# Mutating an antibody Fv against a helix-turn-helix protein

The target is a helix-turn-helix domain-containing protein from Micrococcaceae.

Target sequence: MDKQDLPVITTQATVLEWLTPTEICHELQIPLQTFYQWRSRGVGPHAYRIGKHLRVSKADFEAWLVLRSDP

Starting Fv, numbered sequentially along each chain: VH: EVQLQQSGAELVRPGASVKLSCKASGYTFTNSAAHWVKQTPVHGLEWIGAIDVKNGEIVYNQKFKGKATLTADISSTTAYMELRSLTSEDSAVYFCISRNVEERPAYWGQGTTLTVSS VL: DIVMTQSPSSLAVSAGEKVTLSCKSSQSLLIKIFKKNLFAWYQQKPGLSPTLLIYWASTRYSGVPDRFTGSGSGTDFTLTITSVQAEDLAVYYCKQSLITHTFGGGTKLEIK

Folding the sequences together gives this model.
């Protein structure tokens, strides 16, 4: 099975991939507590609550990184 | 066009405080962060910290916690850095830097020279 | 705290020569899901504010001549200047921006 047999979740330019707080913190090499401290202060990457879980889109994570770096 | 006007050179005595300003224009100030950087011949460039104007969050380099205080005044579109308990080690050129969300490059001010001398 | 170590601290070369500047980070600056390093090179000419040369380790900022090439990933980064010109007299700084910002100590480039 190749990528062409995958569900259509990739149809809108493949921007709707989701990351967990744990995955974000792994990429940034920070403790998970830091992510939740950002949430309590109203900062950090934009996140959606889906049930009891938080999810960050790959696009929103990338946008947040761009704003914090010198491109 | 983006402009950052930093306050003029300062000559101050040890033990005093000074408040440096960085007046911004040409962009939506509340969609930006203001960063401050210290430059000396000995240490080169050192990042002091940043204030996110939109949400008020401040992040400091731990070396400058207690030395520097960052604020921003939305009504005057001006970022400030106060340096307290000045010593000769605080003598430096200080840059303000604006990073805005509109994908423009970060803009560096011209620098403010601070001299701390008896 | 991320430490950025630049080498050499200074060098002098003749116009037209190739130079290679090194910067090493105490931890990886790579964001794997985007394949981007949060790492930049700055140039500061005498009497002026620093200017951005290279971001994401290898992407030249608009208007930067092609003789400037950034390379490396993770912890080891290089700025290469081919055919150095007189106007390249400057101090070159690397910087990480993973969470906080840290500059390297700088490399002073002089043209003989």
């Amino acid at each position: 099975m190749d990528k062409q047999d995958l569900p259509v979740i990739t149809t809108q330019a493949t921007v709707l991939e989701w990351l967990t707080p744990t995955e974000i913190c792994h990429e940034l090499q920070i403790p998970l507590q830091t992510f939740y401290q950002w949430r309590s202060r109203g900062v950090g990457p934009h996140a959606y609550r889906i049930g009891k879980h938080l999810r960050v889109s790959k696009a929103d994570f990338e946008a947040w990184l761009v704003l914090r770096s010198d491109p | 066009e983006v402009q950052l006007q930093q306050s003029g050179a300062e000559l101050v005595r040890p033990g005093a405080s000074v408040k440096l300003s960085c007046k911004a224009s040409g962009y939506t100030f509340t969609n930006s962060a203001a960063h401050w950087v210290k430059q000396t011949p000995v240490h080169g460039l050192e990042w002091i910290g940043a204030i996110d104007v939109k949400n008020g969050e401040i992040v400091y380099n731990q070396k400058f916690k207690g030395k520097a205080t960052l604020t921003a005044d939305i009504s005057s579109t001006t970022a400030y850095m106060e340096l307290r308990s000045l010593t000769s080690e605080d003598s430096a050129v200080y840059f303000c830097i604006s990073r805005n969300v509109e994908e423009r490059p970060a803009y560096w001010g011209q620098g403010t020279t601070l001299t701390v001398s008896s | 705290d991320i430490v950025m170590t630049q080498s050499p601290s200074s060098l002098a070369v003749s116009a037209g020569e190739k130079v290679t500047l090194s910067c090493k980070s105490s931890q990886s600056l790579l964001i794997k899901i985007f394949k981007k390093n949060l790492f930049a090179w700055y140039q500061q000419k005498p009497g002026l504010s620093p200017t951005l040369l290279i971001y994401w380790a290898s992407t030249r900022y608009s208007g930067v001549p092609d003789r400037f090439t950034g390379s490396g990933s993770g912890t080891d980064f290089t700025l290469t200047i081919t055919s150095v010109q007189a106007e390249d007299l400057a101090v070159y700084y690397c910087k990480q921006s993973l969470i906080t910002h840290t500059f390297g100590g700088g490399t002073k480039l002089e043209i003989k």

All structures and binding outcomes described here are computational predictions, and none has been measured.

## 1. VL I31Y + K32N

In CDR-L1, VL I31 rests against target E27 and L65, while the backbone of K32 hydrogen-bonds to E27. Mutating both is predicted to weaken binding greatly, and the starting Fv remains the working design. The mutant has no reliable pose. Tyrosine may be too bulky for position 31, although its effect cannot be separated from that of K32N.

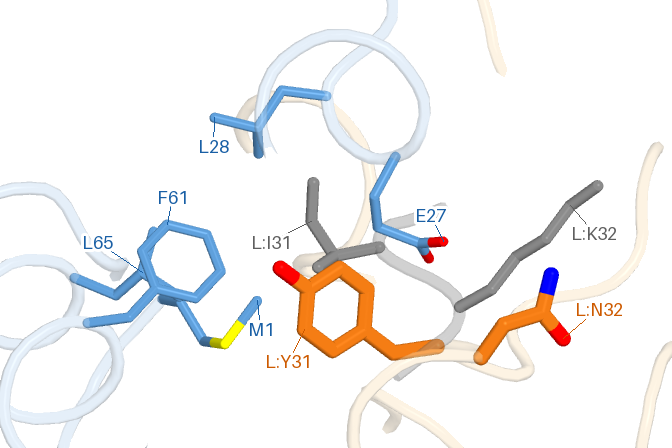
VL I31Y + K32N near target E27, L28, F61 and L65, with old side chains in gray, new ones in orange and target residues in blue. Only one of the repeated predictions is pictured each time, with dashes for its possible hydrogen bonds; a bond that most other predictions lack is treated as absent in the text.

## 2. VH E57D with VL I31Q + S97Q

VH E57 lies against target V43, VL I31 against E27 and L65, and VL S97 against S69. This mutant is predicted to weaken binding severely and is discarded. Its placement is too uncertain to assign contacts. Shortening the acid, making position 31 polar and enlarging the serine could each spoil the fit.

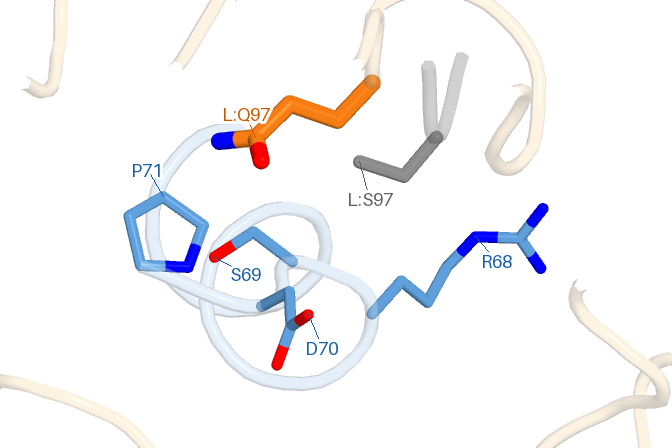
VL S97Q beside target R68, S69, D70 and P71.

## 3. VL I33L + I99L

VL I33 touches target L19, E27 and F61, and VL I99, in CDR-L3, touches L28, I30 and W38. Changing both to leucine is predicted to leave binding about the same, so the working design stands. VL L33 adds contact with target K58 and a backbone hydrogen bond to E27, and L99 trades W38 for W64. Elsewhere, VL L52 loses target P71. Both sites appear to tolerate a differently branched aliphatic side chain.

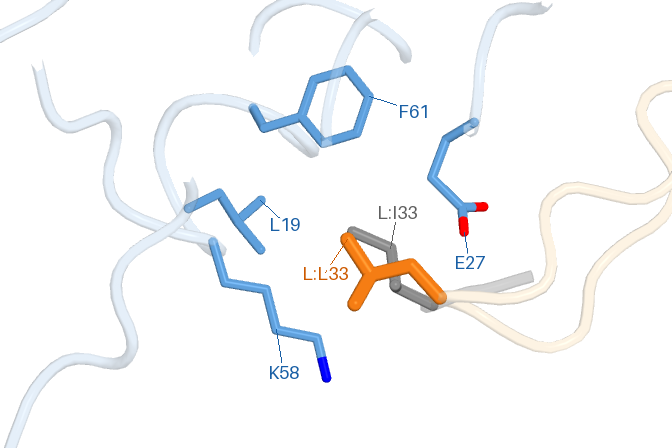
VL I33L among target L19, E27, K58 and F61.

## 4. VL L38S + Y55H

VL L38 only grazes target L65 and S69, whereas the framework residue Y55 lies against P71. The pair is predicted to weaken binding and is not kept. VL S38 makes no consistent contact, H55 meets target D70 instead of P71, and VH R99 loses its hydrogen bond to the S69 backbone. Smaller, more polar residues probably support the target's C-terminal tail less well.

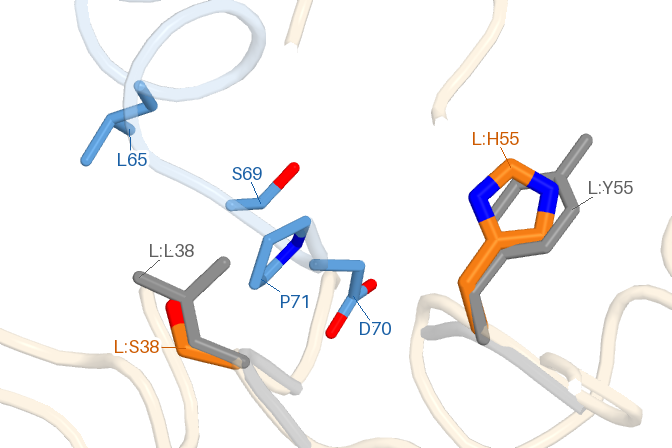
VL L38S + Y55H near target L65, S69, D70 and P71.

## 5. VL L30F + K95L + L98I

VL L30 brushes target E27, K95 forms a salt bridge with D70, and L98 sits against L28. Together the mutations are predicted to weaken binding sharply, and they are dropped. No dependable complex emerges. Leucine cannot balance the charge of target D70, making K95L a plausible cause, though the other mutations may contribute.

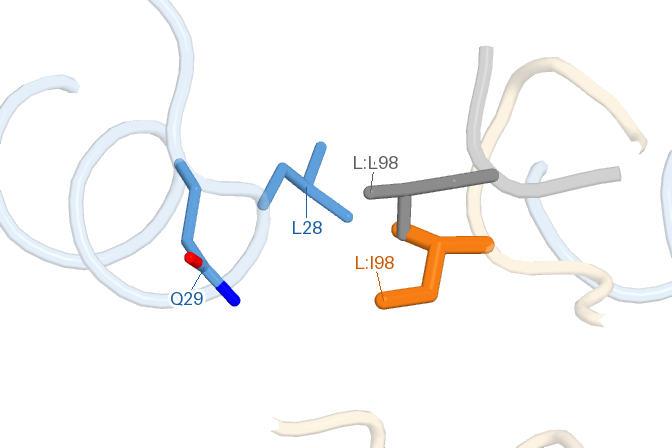
VL L98I beside target L28 and Q29.

## 6. VH R99F with VL K32Y + F34M

VH R99, in CDR-H3, hydrogen-bonds to the backbone of target V66 and S69 and touches P71. VL K32 bonds through its backbone to target E27, and F34 covers K58, F61, E62 and L65. The combination is predicted to weaken binding greatly and is set aside. With the pose unresolved, possible explanations include crowding by the new rings and loss of the broad aromatic face at VL 34.

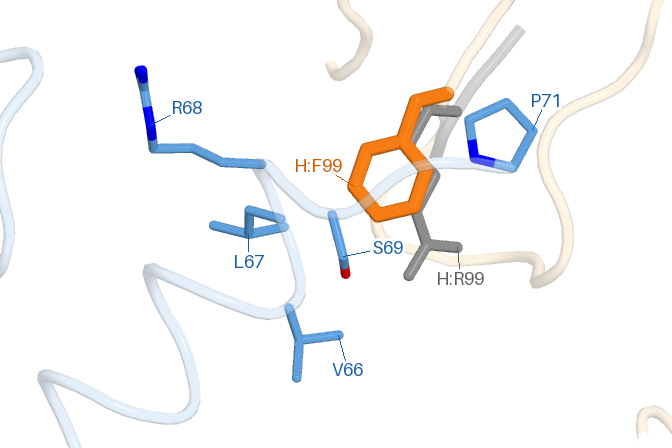
VH R99F near target V66, L67, R68, S69 and P71.

## 7. VL S28Y + I31V + Y61F

The backbone of VL S28 hydrogen-bonds to target Q29, I31 touches E27 and L65, and Y61, in CDR-L2, has no lasting contact. This set is predicted to weaken binding, leaving the working design unchanged. VL Y28 keeps the backbone bond and F61 stays clear of the target, but V31 retains only E27. The shorter valine may fill its site less well. Contacts alone explain little, however, since VH H35 and R99 gain some around target V66 and L67.

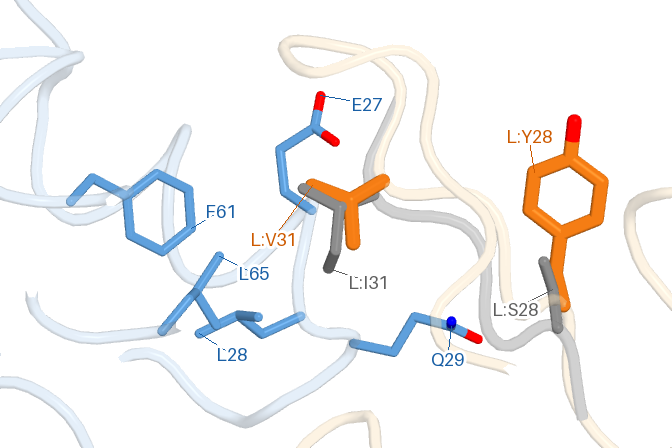
VL S28Y + I31V near target E27, L28, Q29, F61 and L65.

## 8. VH V101W with VL L38H

VH V101 leans on target L67, and VL L38 lies just within reach of L65 and S69. Introducing both rings is predicted to weaken binding, and neither is retained. VH W101 still meets target L67 and VL H38 settles against L65, while VL Q27 loses its hydrogen bond to Q29. That distant loss suggests that the added bulk shifts the Fv slightly.

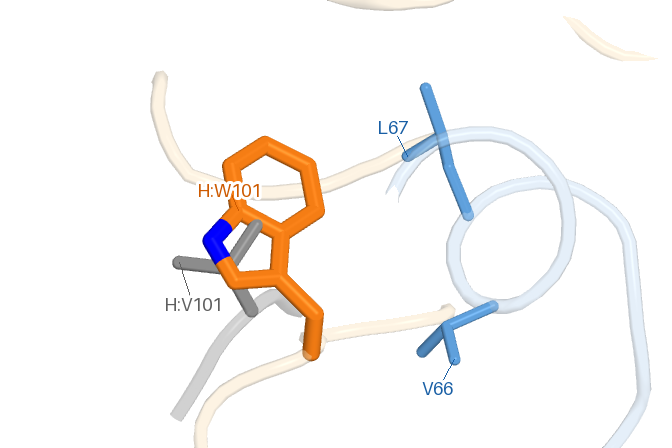
VH V101W beside target V66 and L67, with the old binder superimposed on the new pose.

## 9. VL F34Y + Y55F + S97F

VL F34 spans target K58, F61, E62 and L65, Y55 meets P71, and S97 meets S69. This mutant is predicted to weaken binding markedly and goes no further. It cannot be positioned with confidence. A ring in place of the small serine could clash with the target's tail, and adding a hydroxyl at 34 or removing one at 55 may also matter.

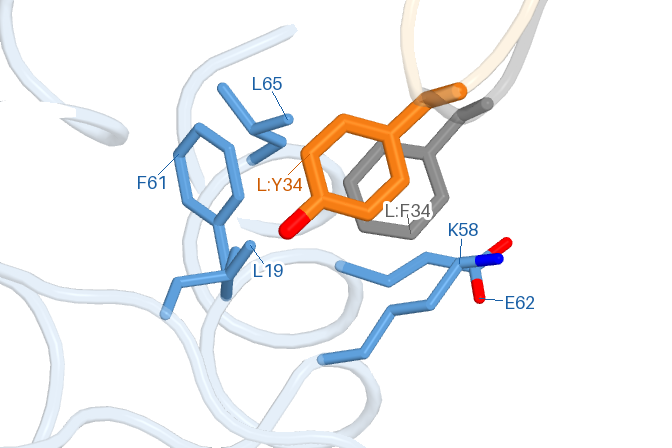
VL F34Y near target L19, K58, F61, E62 and L65, with the mutant superimposed on the earlier design's pose.

## 10. VH P105K with VL I99L + H101N

VH P105 has no stable target contact. VL I99 touches target L28, I30 and W38, and VL H101 hydrogen-bonds to the R68 backbone. The mutant is predicted to strengthen binding and becomes the working design.

VH K105 only skims target P71, and VL N101 preserves the backbone bond. VL L99 contacts target L28, W38 and W64 and bonds through its own backbone to R68. VH H35 now engages target L67 and R68, and VH E57 hydrogen-bonds to W64. The Fv seems to seat better on this helix, but I99L also appeared in the neutral mutant 3, so it may depend on its partners.

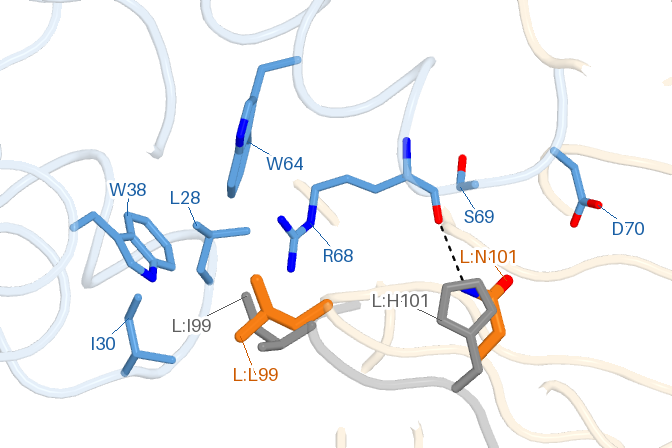
VL I99L + H101N near target L28, I30, W38, W64, R68, S69 and D70.

## 11. VL S28N + F34P + L98F

VL S28 makes its backbone bond to target Q29, F34 covers K58, F61, E62 and L65, and L98 touches L28. These mutations are predicted to weaken binding severely and are rejected. VL N28 keeps the bond and F98 adds target Q29, but P34 reaches only E62. VL I33 also loses target F61, and VH R104 loses a salt bridge with E62. Proline probably both uncovers the helix and distorts CDR-L1, outweighing the contacts gained elsewhere.

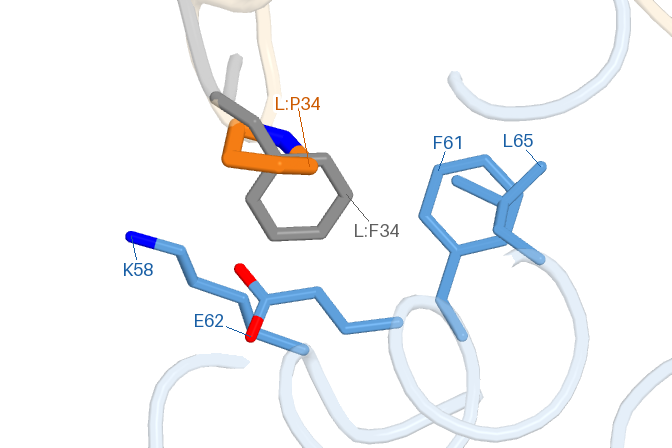
VL F34P facing target K58, F61, E62 and L65.

## 12. VH R99I + A106I with VL I33V

VH R99 now touches target L67 and P71 and hydrogen-bonds to the S69 backbone, while A106 scarcely reaches P71. VL I33 contacts target L19, E27 and F61, with a backbone bond to E27. The combination is predicted to strengthen binding, and all three mutations enter the working design.

VH I99 rests on target V66 and I106 on P71. VL V33 keeps the earlier contacts and adds target K58, including a backbone hydrogen bond. VL K95 gains a bond to the target S69 backbone, although some VL packing around D70 and P71 disappears. Aliphatic residues plausibly suit the nonpolar V66 and P71, and valine may let CDR-L1 approach more closely.

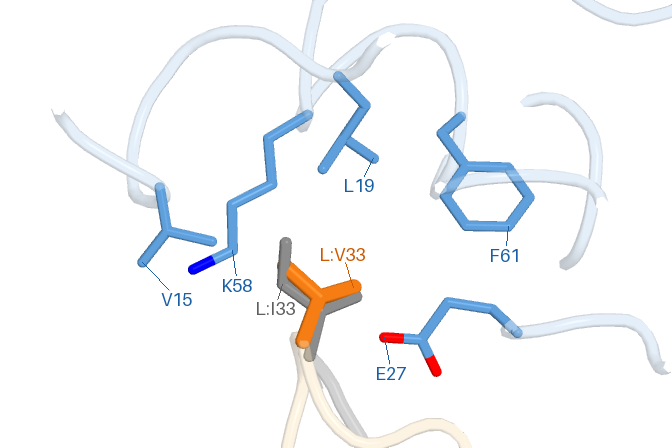
VL I33V among target V15, L19, E27, K58 and F61.

## 13. VH V101L with VL A57G

VH V101 now contacts target A63, V66 and L67, whereas VL A57 makes no regular contact. This pair is predicted to strengthen binding and is carried into the working design. VH L101 meets the same residues, and VL G57 stays off the target. New packing joins VH K54 to target L67, VL Q27 to Q29 and VL Y55 to D70, while VH V59 leaves R68. Leucine may fill the hydrophobic patch better than valine without the bulk of tryptophan, though glycine could help indirectly.

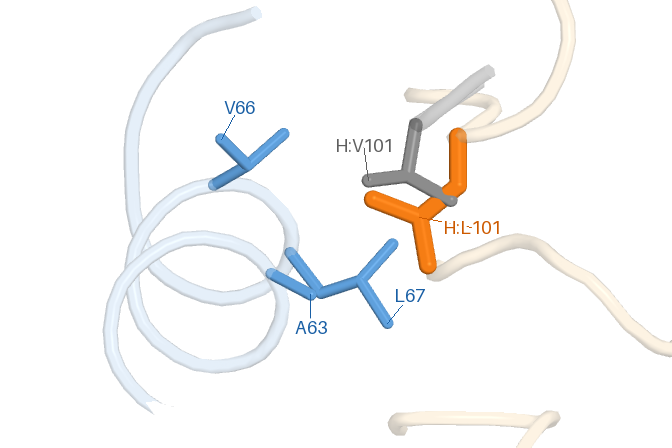
VH V101L against target A63, V66 and L67.

## 14. VH E57P + I99W with VL I31G

VH E57 touches target V43, hydrogen-bonds to W64 and the G44 backbone, and forms a salt bridge with R68. VH I99 contacts target V66, and VL I31 contacts E27. Replacing them is predicted to weaken binding greatly, so the working design is retained. No credible pose is found. Proline cannot reproduce the glutamate's polar network, tryptophan may overfill its site, and glycine may loosen CDR-L1.

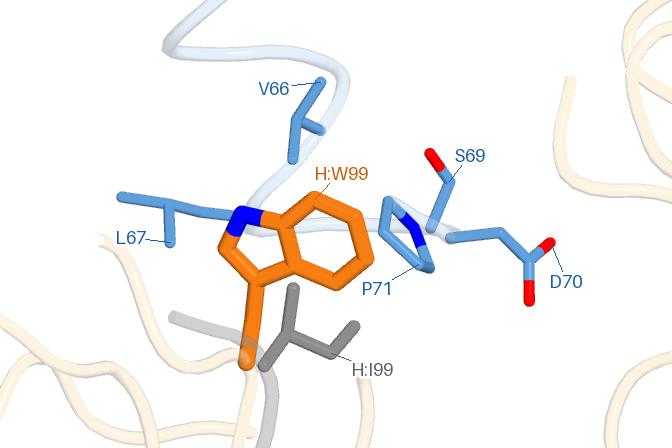
VH I99W near target V66, L67, S69, D70 and P71, with the mutant overlaid on the earlier design's pose.

## 15. VH H35M with VL I31K + Y55I

VH H35 hydrogen-bonds to the backbone of target L67 and lies against R68. VL I31 touches target E27, and Y55 covers D70 and P71. The mutant is predicted to weaken binding sharply and is not adopted. Its orientation is uncertain, but methionine cannot supply the histidine's hydrogen bond, and isoleucine lacks a flat ring to lay against proline. Any attraction between VL K31 and target E27 is apparently insufficient.

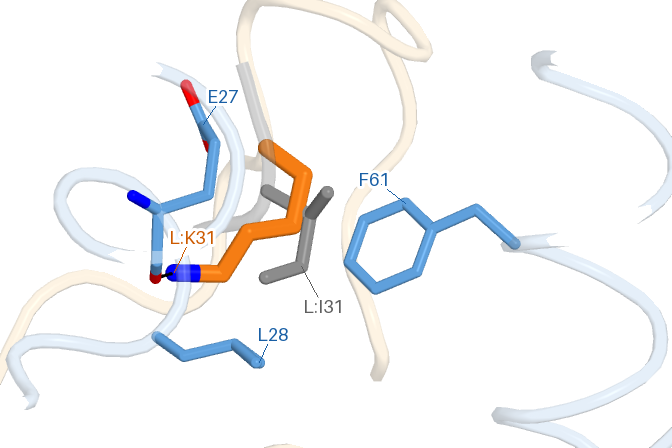
VL I31K near target E27, L28 and F61.

## 16. VH D52Y with VL L30V + V33E

VH D52 lightly touches target W64 and L67, and VL L30 grazes E27. VL V33 sits among target L19, E27, K58 and F61, with backbone bonds to E27 and K58. These changes are predicted to weaken binding severely and are discarded. The complex is not reliably placed. Despite the nearby lysine, VL E33 would put a charge against hydrophobic residues and beside another acid, a likely penalty to which the other mutations may add.

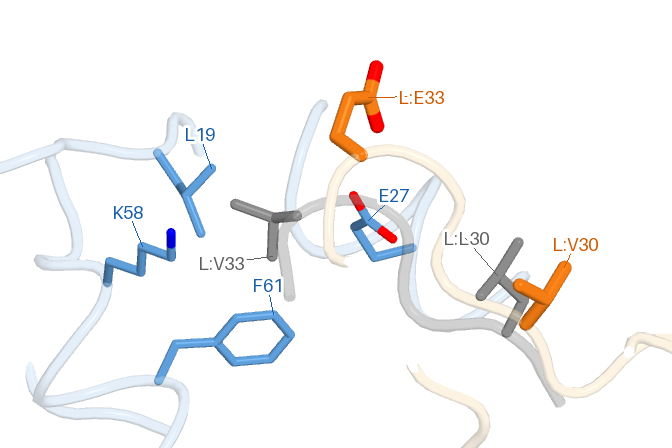
VL L30V + V33E near target L19, E27, K58 and F61, with the mutant overlaid on the earlier design's pose.

## The best design and what the target favors

Mutant 13 is the best design, combining VH R99I + V101L + P105K + A106I with VL I33V + A57G + I99L + H101N. It has a confidently modelled interface and is predicted to strengthen binding greatly relative to the starting Fv.

Final sequence: VH: EVQLQQSGAELVRPGASVKLSCKASGYTFTNSAAHWVKQTPVHGLEWIGAIDVKNGEIVYNQKFKGKATLTADISSTTAYMELRSLTSEDSAVYFCISINLEERKIYWGQGTTLTVSS VL: DIVMTQSPSSLAVSAGEKVTLSCKSSQSLLIKVFKKNLFAWYQQKPGLSPTLLIYWGSTRYSGVPDRFTGSGSGTDFTLTITSVQAEDLAVYYCKQSLLTNTFGGGTKLEIK

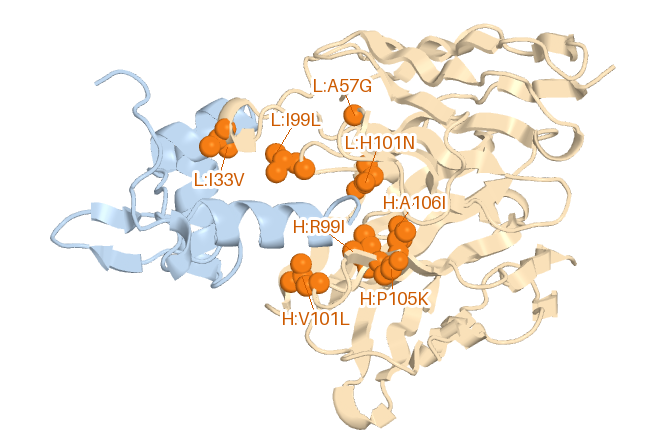
The whole final complex, with the target in pale blue, the binder in pale orange and side chains that differ from the start as orange spheres.

Because mutations were tested in groups, individual preferences remain inferences. The predictions favor medium-sized aliphatic residues at VH 99, 101 and 106, covering target A63, V66, L67 and P71. They also favor valine at VL 33 against target L19 and F61, and leucine at VL 98 and 99 against the patch formed by L28, I30 and W38. Every mutant replacing VL I31, F34 or Y55 fares worse, which argues for keeping isoleucine beside target E27, phenylalanine over F61 and L65, and tyrosine on the tail.

Around this packing, the predictions favor matched polar partners: acidic VH E57 for target R68, basic VH R104 for E62, and basic VL K95 for D70. VH H35 and VL N101 hydrogen-bond to the target backbone at L67 and R68, while the CDR-L1 backbone binds E27, Q29 and K58.

The predictions disfavor mutants with large rings at VH 99 or 101, a larger residue at VL 97, a charge at VL 31 or 33, or proline at VL 34 or VH 57. Overall, they favor modest hydrophobic adjustments that leave the salt bridges intact.